Side-chain substitutions in a minibinder against a YhcH/YjgK/YiaL family protein

A phenylalanine sits on a β-strand of the target, its aromatic ring surrounded by a mixture of charged and nonpolar side chains. The target is a YhcH/YjgK/YiaL family protein from Bifidobacteriaceae, possibly a single domain of it, and the binder is a helical protein of 73 residues. All structures and outcomes here are computed predictions, and none has been tested in the laboratory.

Target sequence: MLWANVSTVDEKDYAKLLEAVRILRGTDWSGKPDKHIDVNESFFAQLLEYNTQPIEDVDFEIHHHRLDIHFIVSGQETIQVSQARPAEKTYLAERDLAFVEPPATFSSVVMHQGDVLIIGMDEPHRTNGLVNGEVSAVRKVVLKMKQ

Starting binder: NRERRAKQRRKVAVLRQHANQLANSKDGFGLTPAEKQDLIRRLRDMAARLRRDGSLLEPAQAVIREARAVLFS

Backbone model:
Amino acid sequence: MLWANVSTVDEKDYAKLLEAVRILRGTDWSGKPDKHIDVNESFFAQLLEYNTQPIEDVDFEIHHHRLDIHFIVSGQETIQVSQARPAEKTYLAERDLAFVEPPATFSSVVMHQGDVLIIGMDEPHRTNGLVNGEVSAVRKVVLKMKQ
Amino acid sequence: NRERRAKQRRKVAVLRQHANQLANSKDGFGLTPAEKQDLIRRLRDMAARLRRDGSLLEPAQAVIREARAVLFS
Repeated sequence: MLWANVSTVDEKDYAKLLEAVRILRGTDWSGKPDKHIDVNESFFAQLLEYNTQPIEDVDFEIHHHRLDIHFIVSGQETIQVSQARPAEKTYLAERDLAFVEPPATFSSVVMHQGDVLIIGMDEPHRTNGLVNGEVSAVRKVVLKMKQ
Repeated sequence: NRERRAKQRRKVAVLRQHANQLANSKDGFGLTPAEKQDLIRRLRDMAARLRRDGSLLEPAQAVIREARAVLFS
């Protein structure tokens, strides 16, 4: 399921959604964490492991030029996403990343094993959040579109 | 107070986690080897300093933010 706002969603974000789901379902993600796993001509993946923390301790960030597809391999985390467009701090062009001022409004998504979430371009978000106040070890794939 | 000390301990844990994520990976993360080792050192040094000095919460968050940009983007 995608979570989005009708006034800000970019229809091009969905062009490869089913391909992404098939890749996530069909790939063995049991390896060591890796910043860049080449998947095919359309996608590469990042495999991450971390412990969750109080979500309020995490800064909100945006990407201008990429859509990130989050997939929970194991564990659980809270992710917060906003449709507000708060002021940006310094933009790091080499990483396509800016931290932003805390958005006035946001929604929380509790992500469990097997769940997928698409975060669109310019959507403020933060991750790594506790579920039910409990720390979880999270193994997560972030599938990223190649330009 | 207890809440500030708890936040201090949590940030120490995050700094150490990010240092270990960098150190245990062979990936360069778009950094030179020297830049990667410098970031690891700064994360670990900040963790040690923050453990002893709770006034460093914002400086610690700045180093966490730098590491997060490297690790998660």

The phenylalanine is the target's F99. In the starting model, the binder's first helix runs along target residues E49 to D57, and a binder loop rests against K35. The third helix and C-terminus reach across F99 toward the target's L48, Y50 and K144. Each variant is made from the best design so far and compared with it.

1. L31Y changes a loop leucine that only grazes the target's R95. Predicted binding is weaker. Tyrosine makes the same marginal contact, so the interface offers no clear explanation, and the leucine stays.

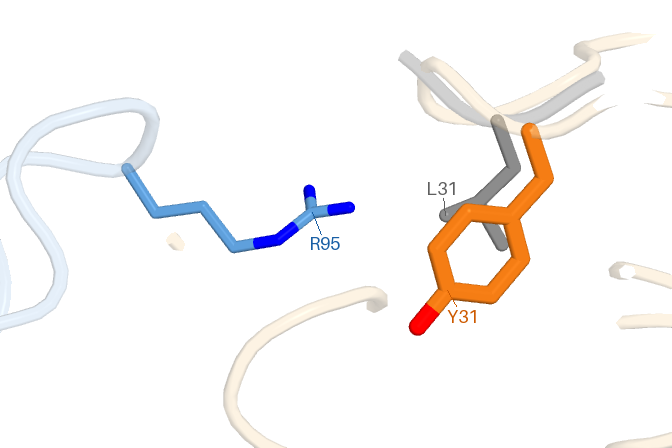
L31Y beside the target's R95, with the old side chain in gray, the new one in orange and target residues in blue. Throughout, dashed lines are the polar contacts of just the one model drawn; a bond that most other predictions lack is treated as absent in the text.

2. K7R replaces a first-helix lysine at the fringe of the target's D57. The score is essentially unchanged. Arginine keeps the positive charge but finds no lasting partner, suggesting that this position contributes little. The starting design is retained.

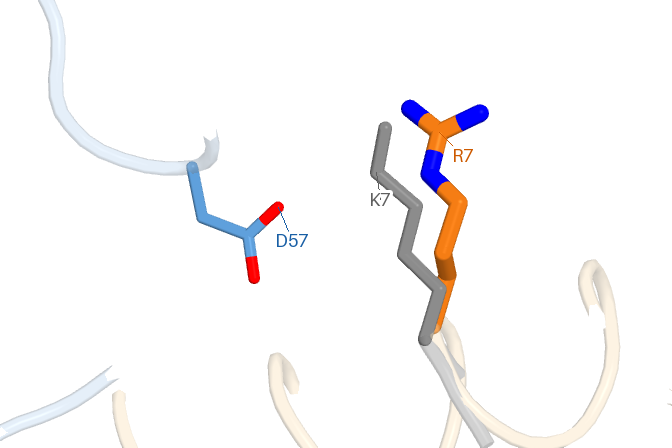
K7R near the target's D57.

3. A69F enlarges a third-helix alanine that lightly touches the target's L92, R95, L97 and F99. The modelled interface deteriorates sharply. The ring packs against L92, L97 and F99, but the binder's V70 loses its packing on R95. These nonpolar neighbors suit phenylalanine chemically, yet there may be too little room for it.

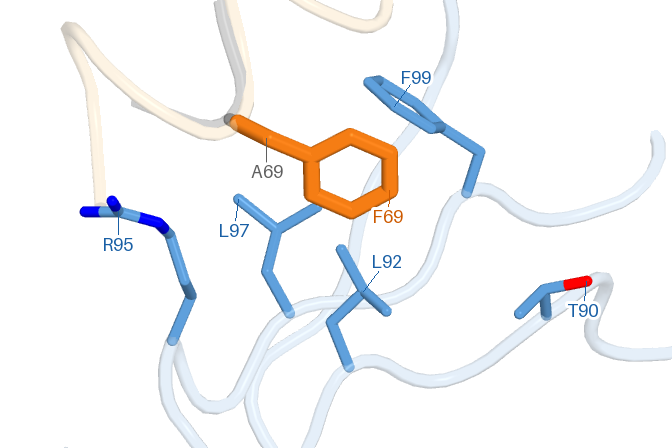
A69F among the target's L92, R95, L97 and F99.

4. A69I puts a branched side chain in place of the same lightly contacting alanine. The variant is inferior by the score. Isoleucine packs on the target's L92, R95 and F99, but the binder's R68 loses its bonds to target E61 and T127, and its D27 leaves K35. Both replacements apparently add bulk at the expense of other contacts.

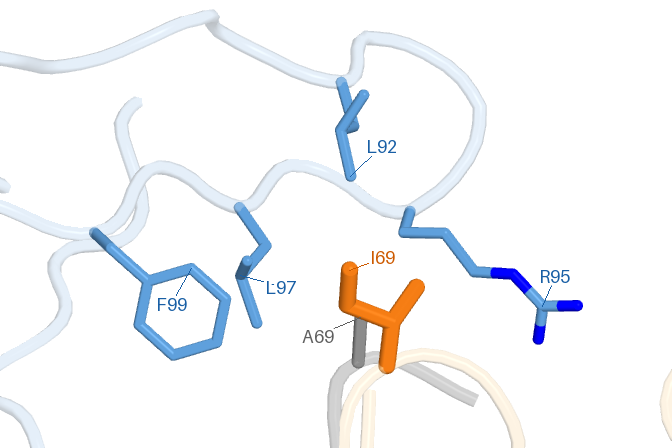
A69I facing the target's L92, R95, L97 and F99.

5. V70L lengthens a third-helix valine that packs on the target's R95 and hydrogen-bonds to K35 through its backbone. The substitution is expected to reduce affinity. Leucine preserves both interactions, so the contacts leave the result unexplained; the compact valine may simply fit better.

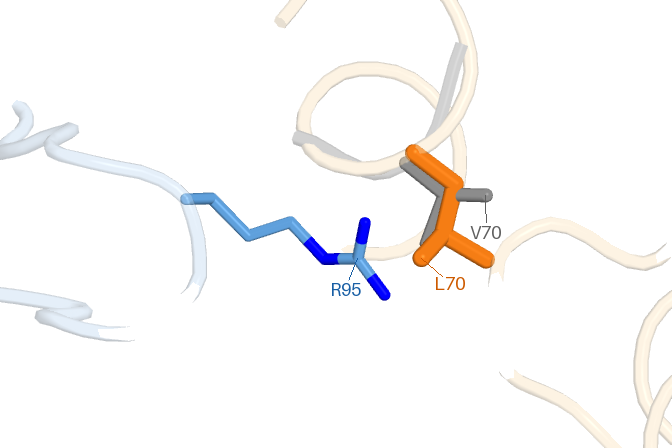
V70L against the target's R95.

6. F72N removes the third-helix ring that lies on the target's L48 and Y50. Predicted binding weakens. Asparagine gains a backbone hydrogen bond to the target's K144 but gives up the packing, and bonds from binder R68 to target E61 and binder L71 to target Q46 disappear. A small amide is probably poor cover for this hydrophobic patch.

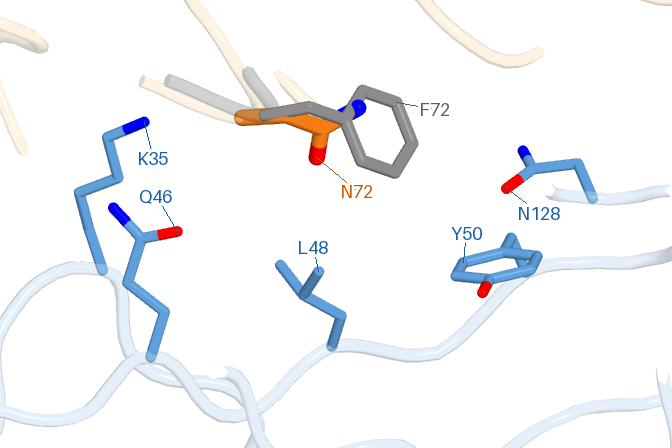
F72N with the target's L48, Y50 and neighboring residues.

7. S73Q alters the C-terminal serine, whose backbone hydrogen-bonds to the target's K144. The modelled interface deteriorates. Glutamine keeps that bond and adds a backbone bond to the target's Q46, but the binder's V70 no longer packs on R95. The longer side chain may displace the end of the helix.

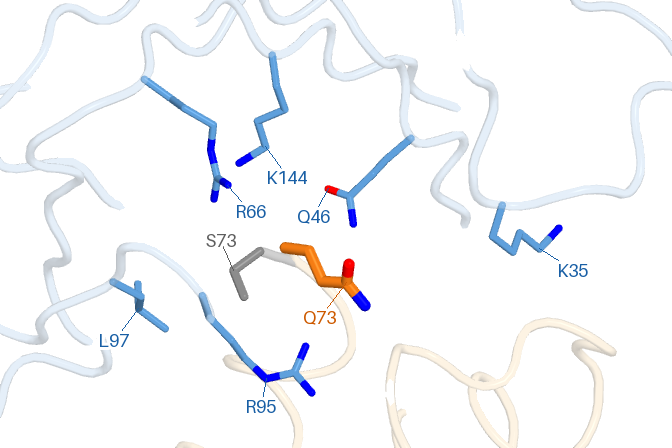
S73Q near the target's Q46, R95 and K144.

8. S73F places an aromatic ring on that same K144-bonded terminal residue. Predicted binding is much weaker. Phenylalanine packs on the target's E61, H63 and L97, while the bond to K144 and the packing of binder V70 on R95 are lost. The terminus seems to accommodate the ring only by sacrificing existing contacts.

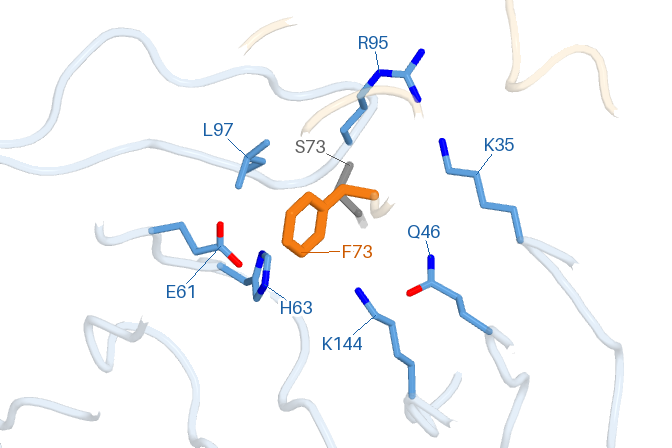
S73F among the target's E61, H63, L97 and K144.

9. S73E swaps the serine, held to the target's K144 by its backbone, for an acid. By the score, this variant is inferior. Glutamate forms a salt bridge with K144, hydrogen-bonds to H63 and packs on H63 and L97. It also approaches the target's acidic E61 and D68, and the binder's L71 loses its bond to Q46. Repulsion may contribute, but all three replacements are larger than serine, which points to size as a shared difficulty.

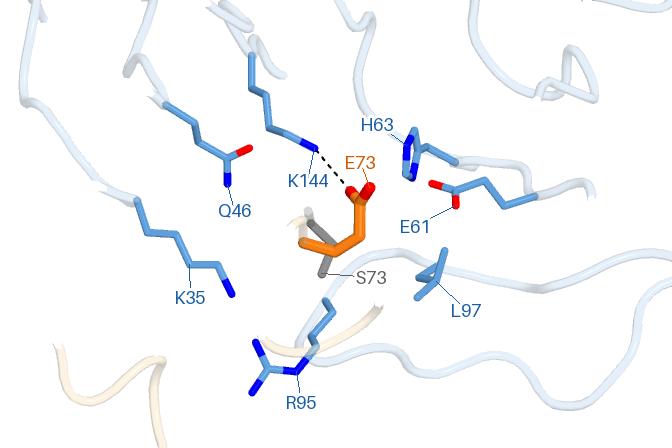
S73E with the target's E61, H63, L97 and K144.

10. R10I replaces a first-helix arginine that packs on the target's P54 and forms a salt bridge with D57. A reduction in affinity is expected. Isoleucine packs on the target's Q53, P54 and V135, and the binder's K7 and K11 find new partners. Farther away, binder D27 leaves K35 and binder Q61 loses its bond to D59. The local gains may come at the cost of seating the whole binder less well.

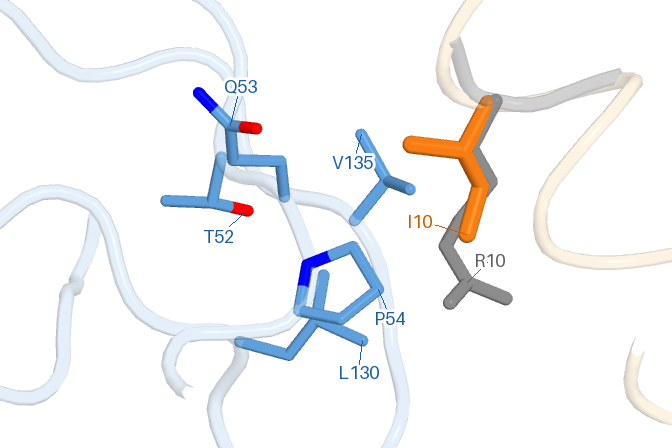
R10I near the target's Q53, P54 and V135, with the old binder laid onto the new pose.

11. R10V substitutes valine for the same arginine, which contacts the target's P54 and D57. Predicted binding is stronger. Valine gives up the salt bridge but still packs on P54, without the wider rearrangement seen with isoleucine. A compact nonpolar group plausibly suits the proline ring, although one extra carbon reverses the outcome. R10V becomes the best design so far and is carried forward.

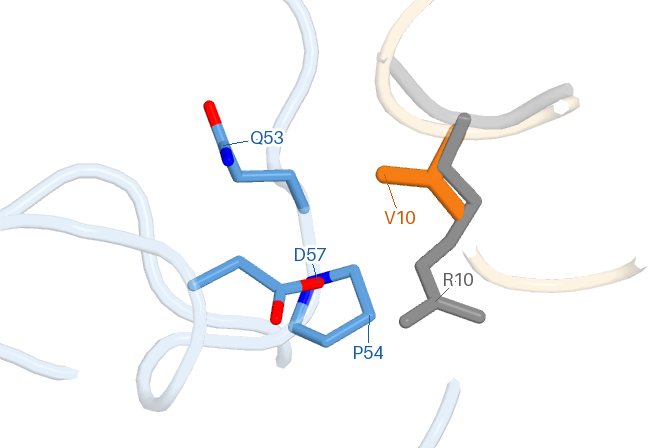
R10V beside the target's Q53, P54 and D57.

12. R65Y changes a third-helix arginine that packs on the target's F99 and forms a salt bridge with D59, while lying near the like-charged K89. The variant is far inferior by the score. No reliable bound arrangement emerges, so the tyrosine's contacts cannot be described. Arginine's combination of a long stem for packing and a charged tip for D59 may be hard to replace.

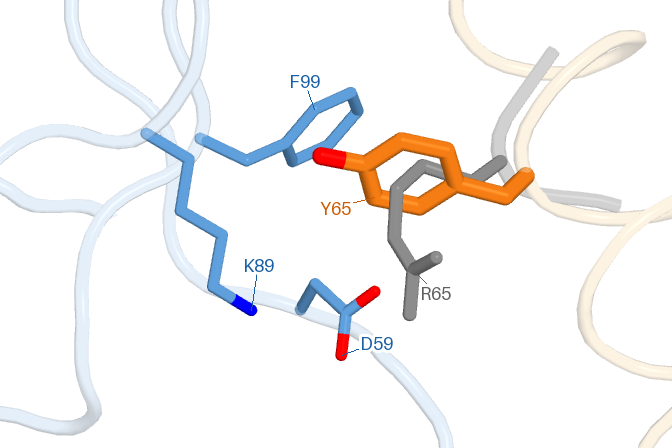
R65Y with the target's D59, K89 and F99.

13. Q61M replaces a third-helix glutamine that hydrogen-bonds to the target's D59 and the backbone of D57. The substitution is expected to lower affinity. Methionine merely brushes both residues, and a new salt bridge from binder K11 to D57 does not compensate. This acidic surface probably needs the hydrogen-bond donor that methionine lacks.

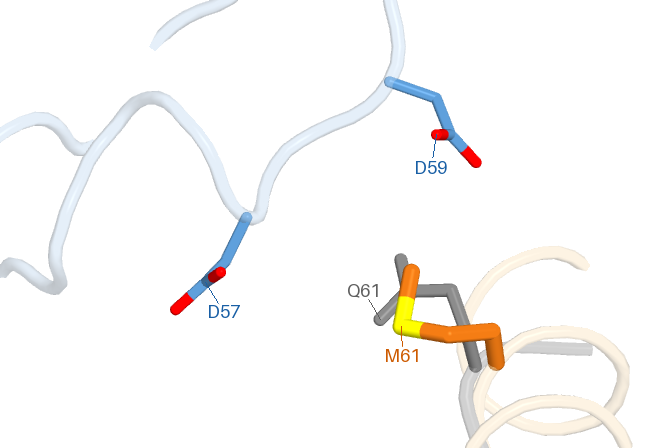
Q61M next to the target's D57 and D59.

14. R68N shortens a third-helix arginine that, in the best design so far, hydrogen-bonds to the target's T127. The modelled interface deteriorates markedly. The binder shifts, and asparagine bonds to the target's Q53 and the backbone of D57. The first helix gains some contacts, but its Q17 and Q21 lose their hold on target E49, Y50 and N51. A long side chain at 68 may help keep the binder in register.

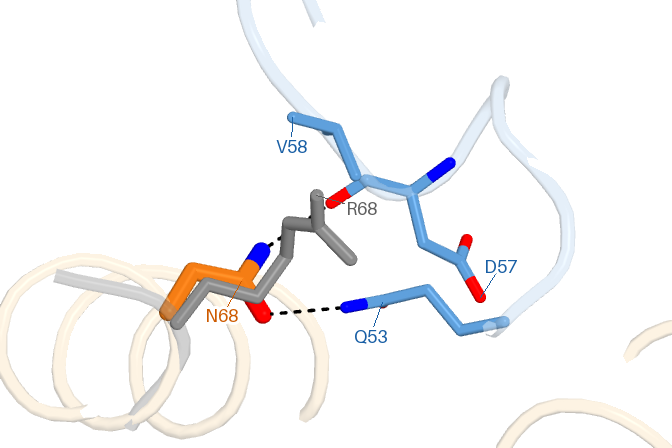
R68N near the target's Q53, D57 and V58, with the old binder laid onto the new pose.

15. L31Q makes a polar residue of the loop leucine that skims the target's R95. Predicted binding is far weaker. Glutamine also just skims R95, and the binder's Q17 gains packing on N51, but its L71 loses backbone bonds to target K35 and Q46. Since tyrosine also fares poorly, leucine may support the binder's own structure; its direct contact explains little.

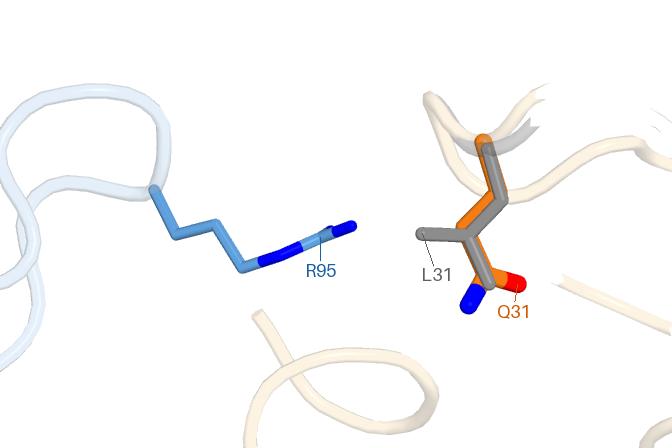
L31Q beside the target's R95.

16. F72E puts an acid in place of the ring covering the target's L48 and Y50. A large reduction in affinity is expected. Glutamate makes a backbone bond to the target's R66 but abandons the packing and lies near the like-charged E61. The binder's L71 and S73 lose their bonds to target Q46 and K144. As with asparagine, losing the hydrophobic anchor appears costly, and repulsion may add to the penalty.

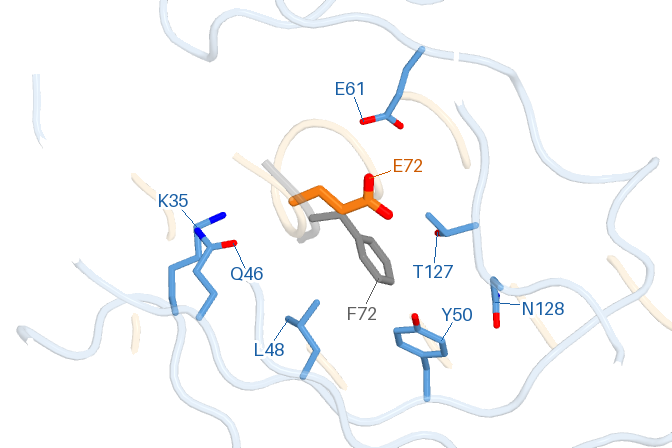
F72E with the target's L48, Y50 and E61.

17. D27E extends a loop aspartate that packs on the target's K35 close to the acidic D34. The variant scores as inferior. Glutamate adds a hydrogen bond to the K35 backbone but remains near D34, and the binder's L71 loses its own bond to K35. The extra length seems to trade one bond for another without relieving the repulsion.

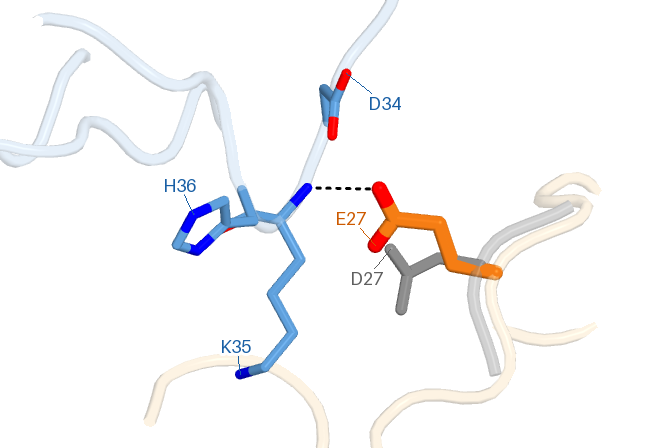
D27E near the target's D34, K35 and H36.

18. K11N changes a first-helix lysine that makes only slight contact with the target's D57. Predicted binding weakens greatly. Asparagine's contact is equally slight, but bonds from binder Q61 to target D59 and binder L71 to target Q46 vanish. The local contacts do not account for so large an effect. Lysine's greater helix propensity or its charge near an acidic surface might matter.

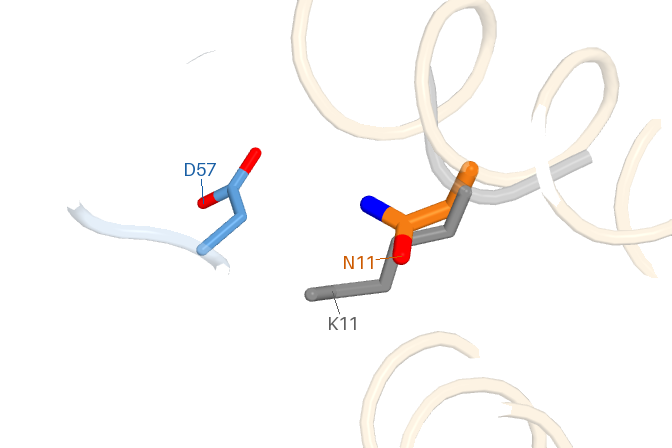
K11N near the target's D57.

19. R68W introduces an indole in place of the arginine that hydrogen-bonds to the target's T127. The modelled interface improves. Tryptophan packs on the target's V58, F99 and N128 and hydrogen-bonds to E61, while the binder's S73 gains packing on L97 and its R65 is no longer close to the target's K89. The indole likely suits this mixed surface because, unlike asparagine, it combines reach and a broad nonpolar face with a hydrogen-bond donor. The substitution is kept.

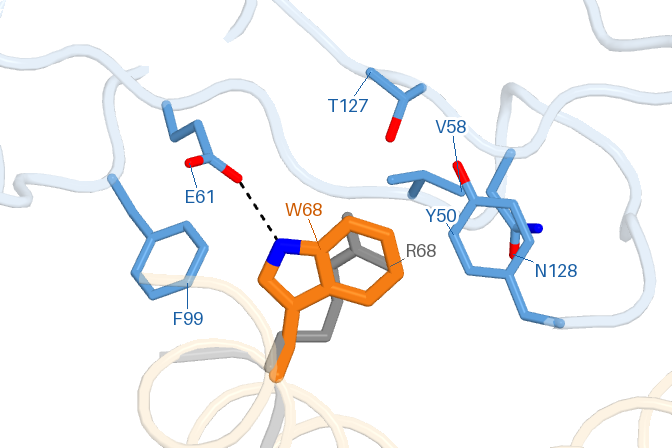
R68W among the target's V58, E61, F99 and N128.

The best design overall is R10V/R68W. It is far superior to the start by the score, and its interface is predicted with confidence.

Final binder: NRERRAKQRVKVAVLRQHANQLANSKDGFGLTPAEKQDLIRRLRDMAARLRRDGSLLEPAQAVIREAWAVLFS

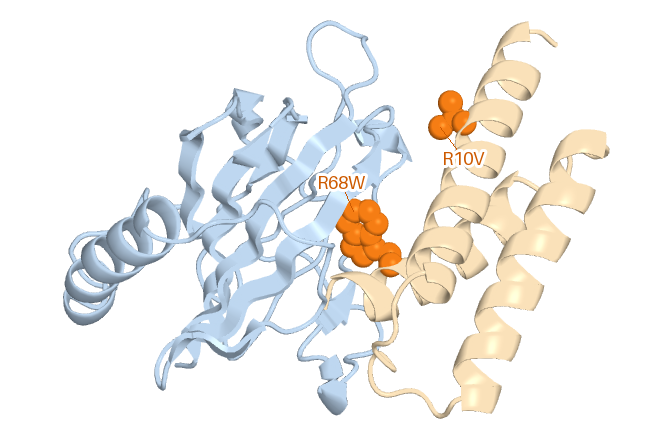
The final complex, with the target in pale blue, the binder in pale orange and the side chains that differ from the start as orange spheres.

For this target, the predictions favor an interface carried mainly by the binder's third helix. They favor aromatic side chains at two positions: tryptophan at 68, packing on the target's V58 and F99 while bonding to E61, and phenylalanine at 72, covering L48 and Y50. The target's acidic D57 and D59 are best met by a hydrogen-bond donor at 61 and an arginine at 65. In the first helix, valine at 10 is preferred against the target's P54. The binder's Q17 and Q21 bond to the target backbone, and its F29 and L71 also make backbone bonds, though none of these four is varied.

The predictions disfavor added bulk at binder positions 69, 70 and 73, a short polar residue at 68 or 72, and acids directed toward the target's E61. They also favor retaining D27 over glutamate, and retaining K11 and L31 despite their slight contact with the target. A new contact appears worthwhile only when the rest of the binder stays well seated.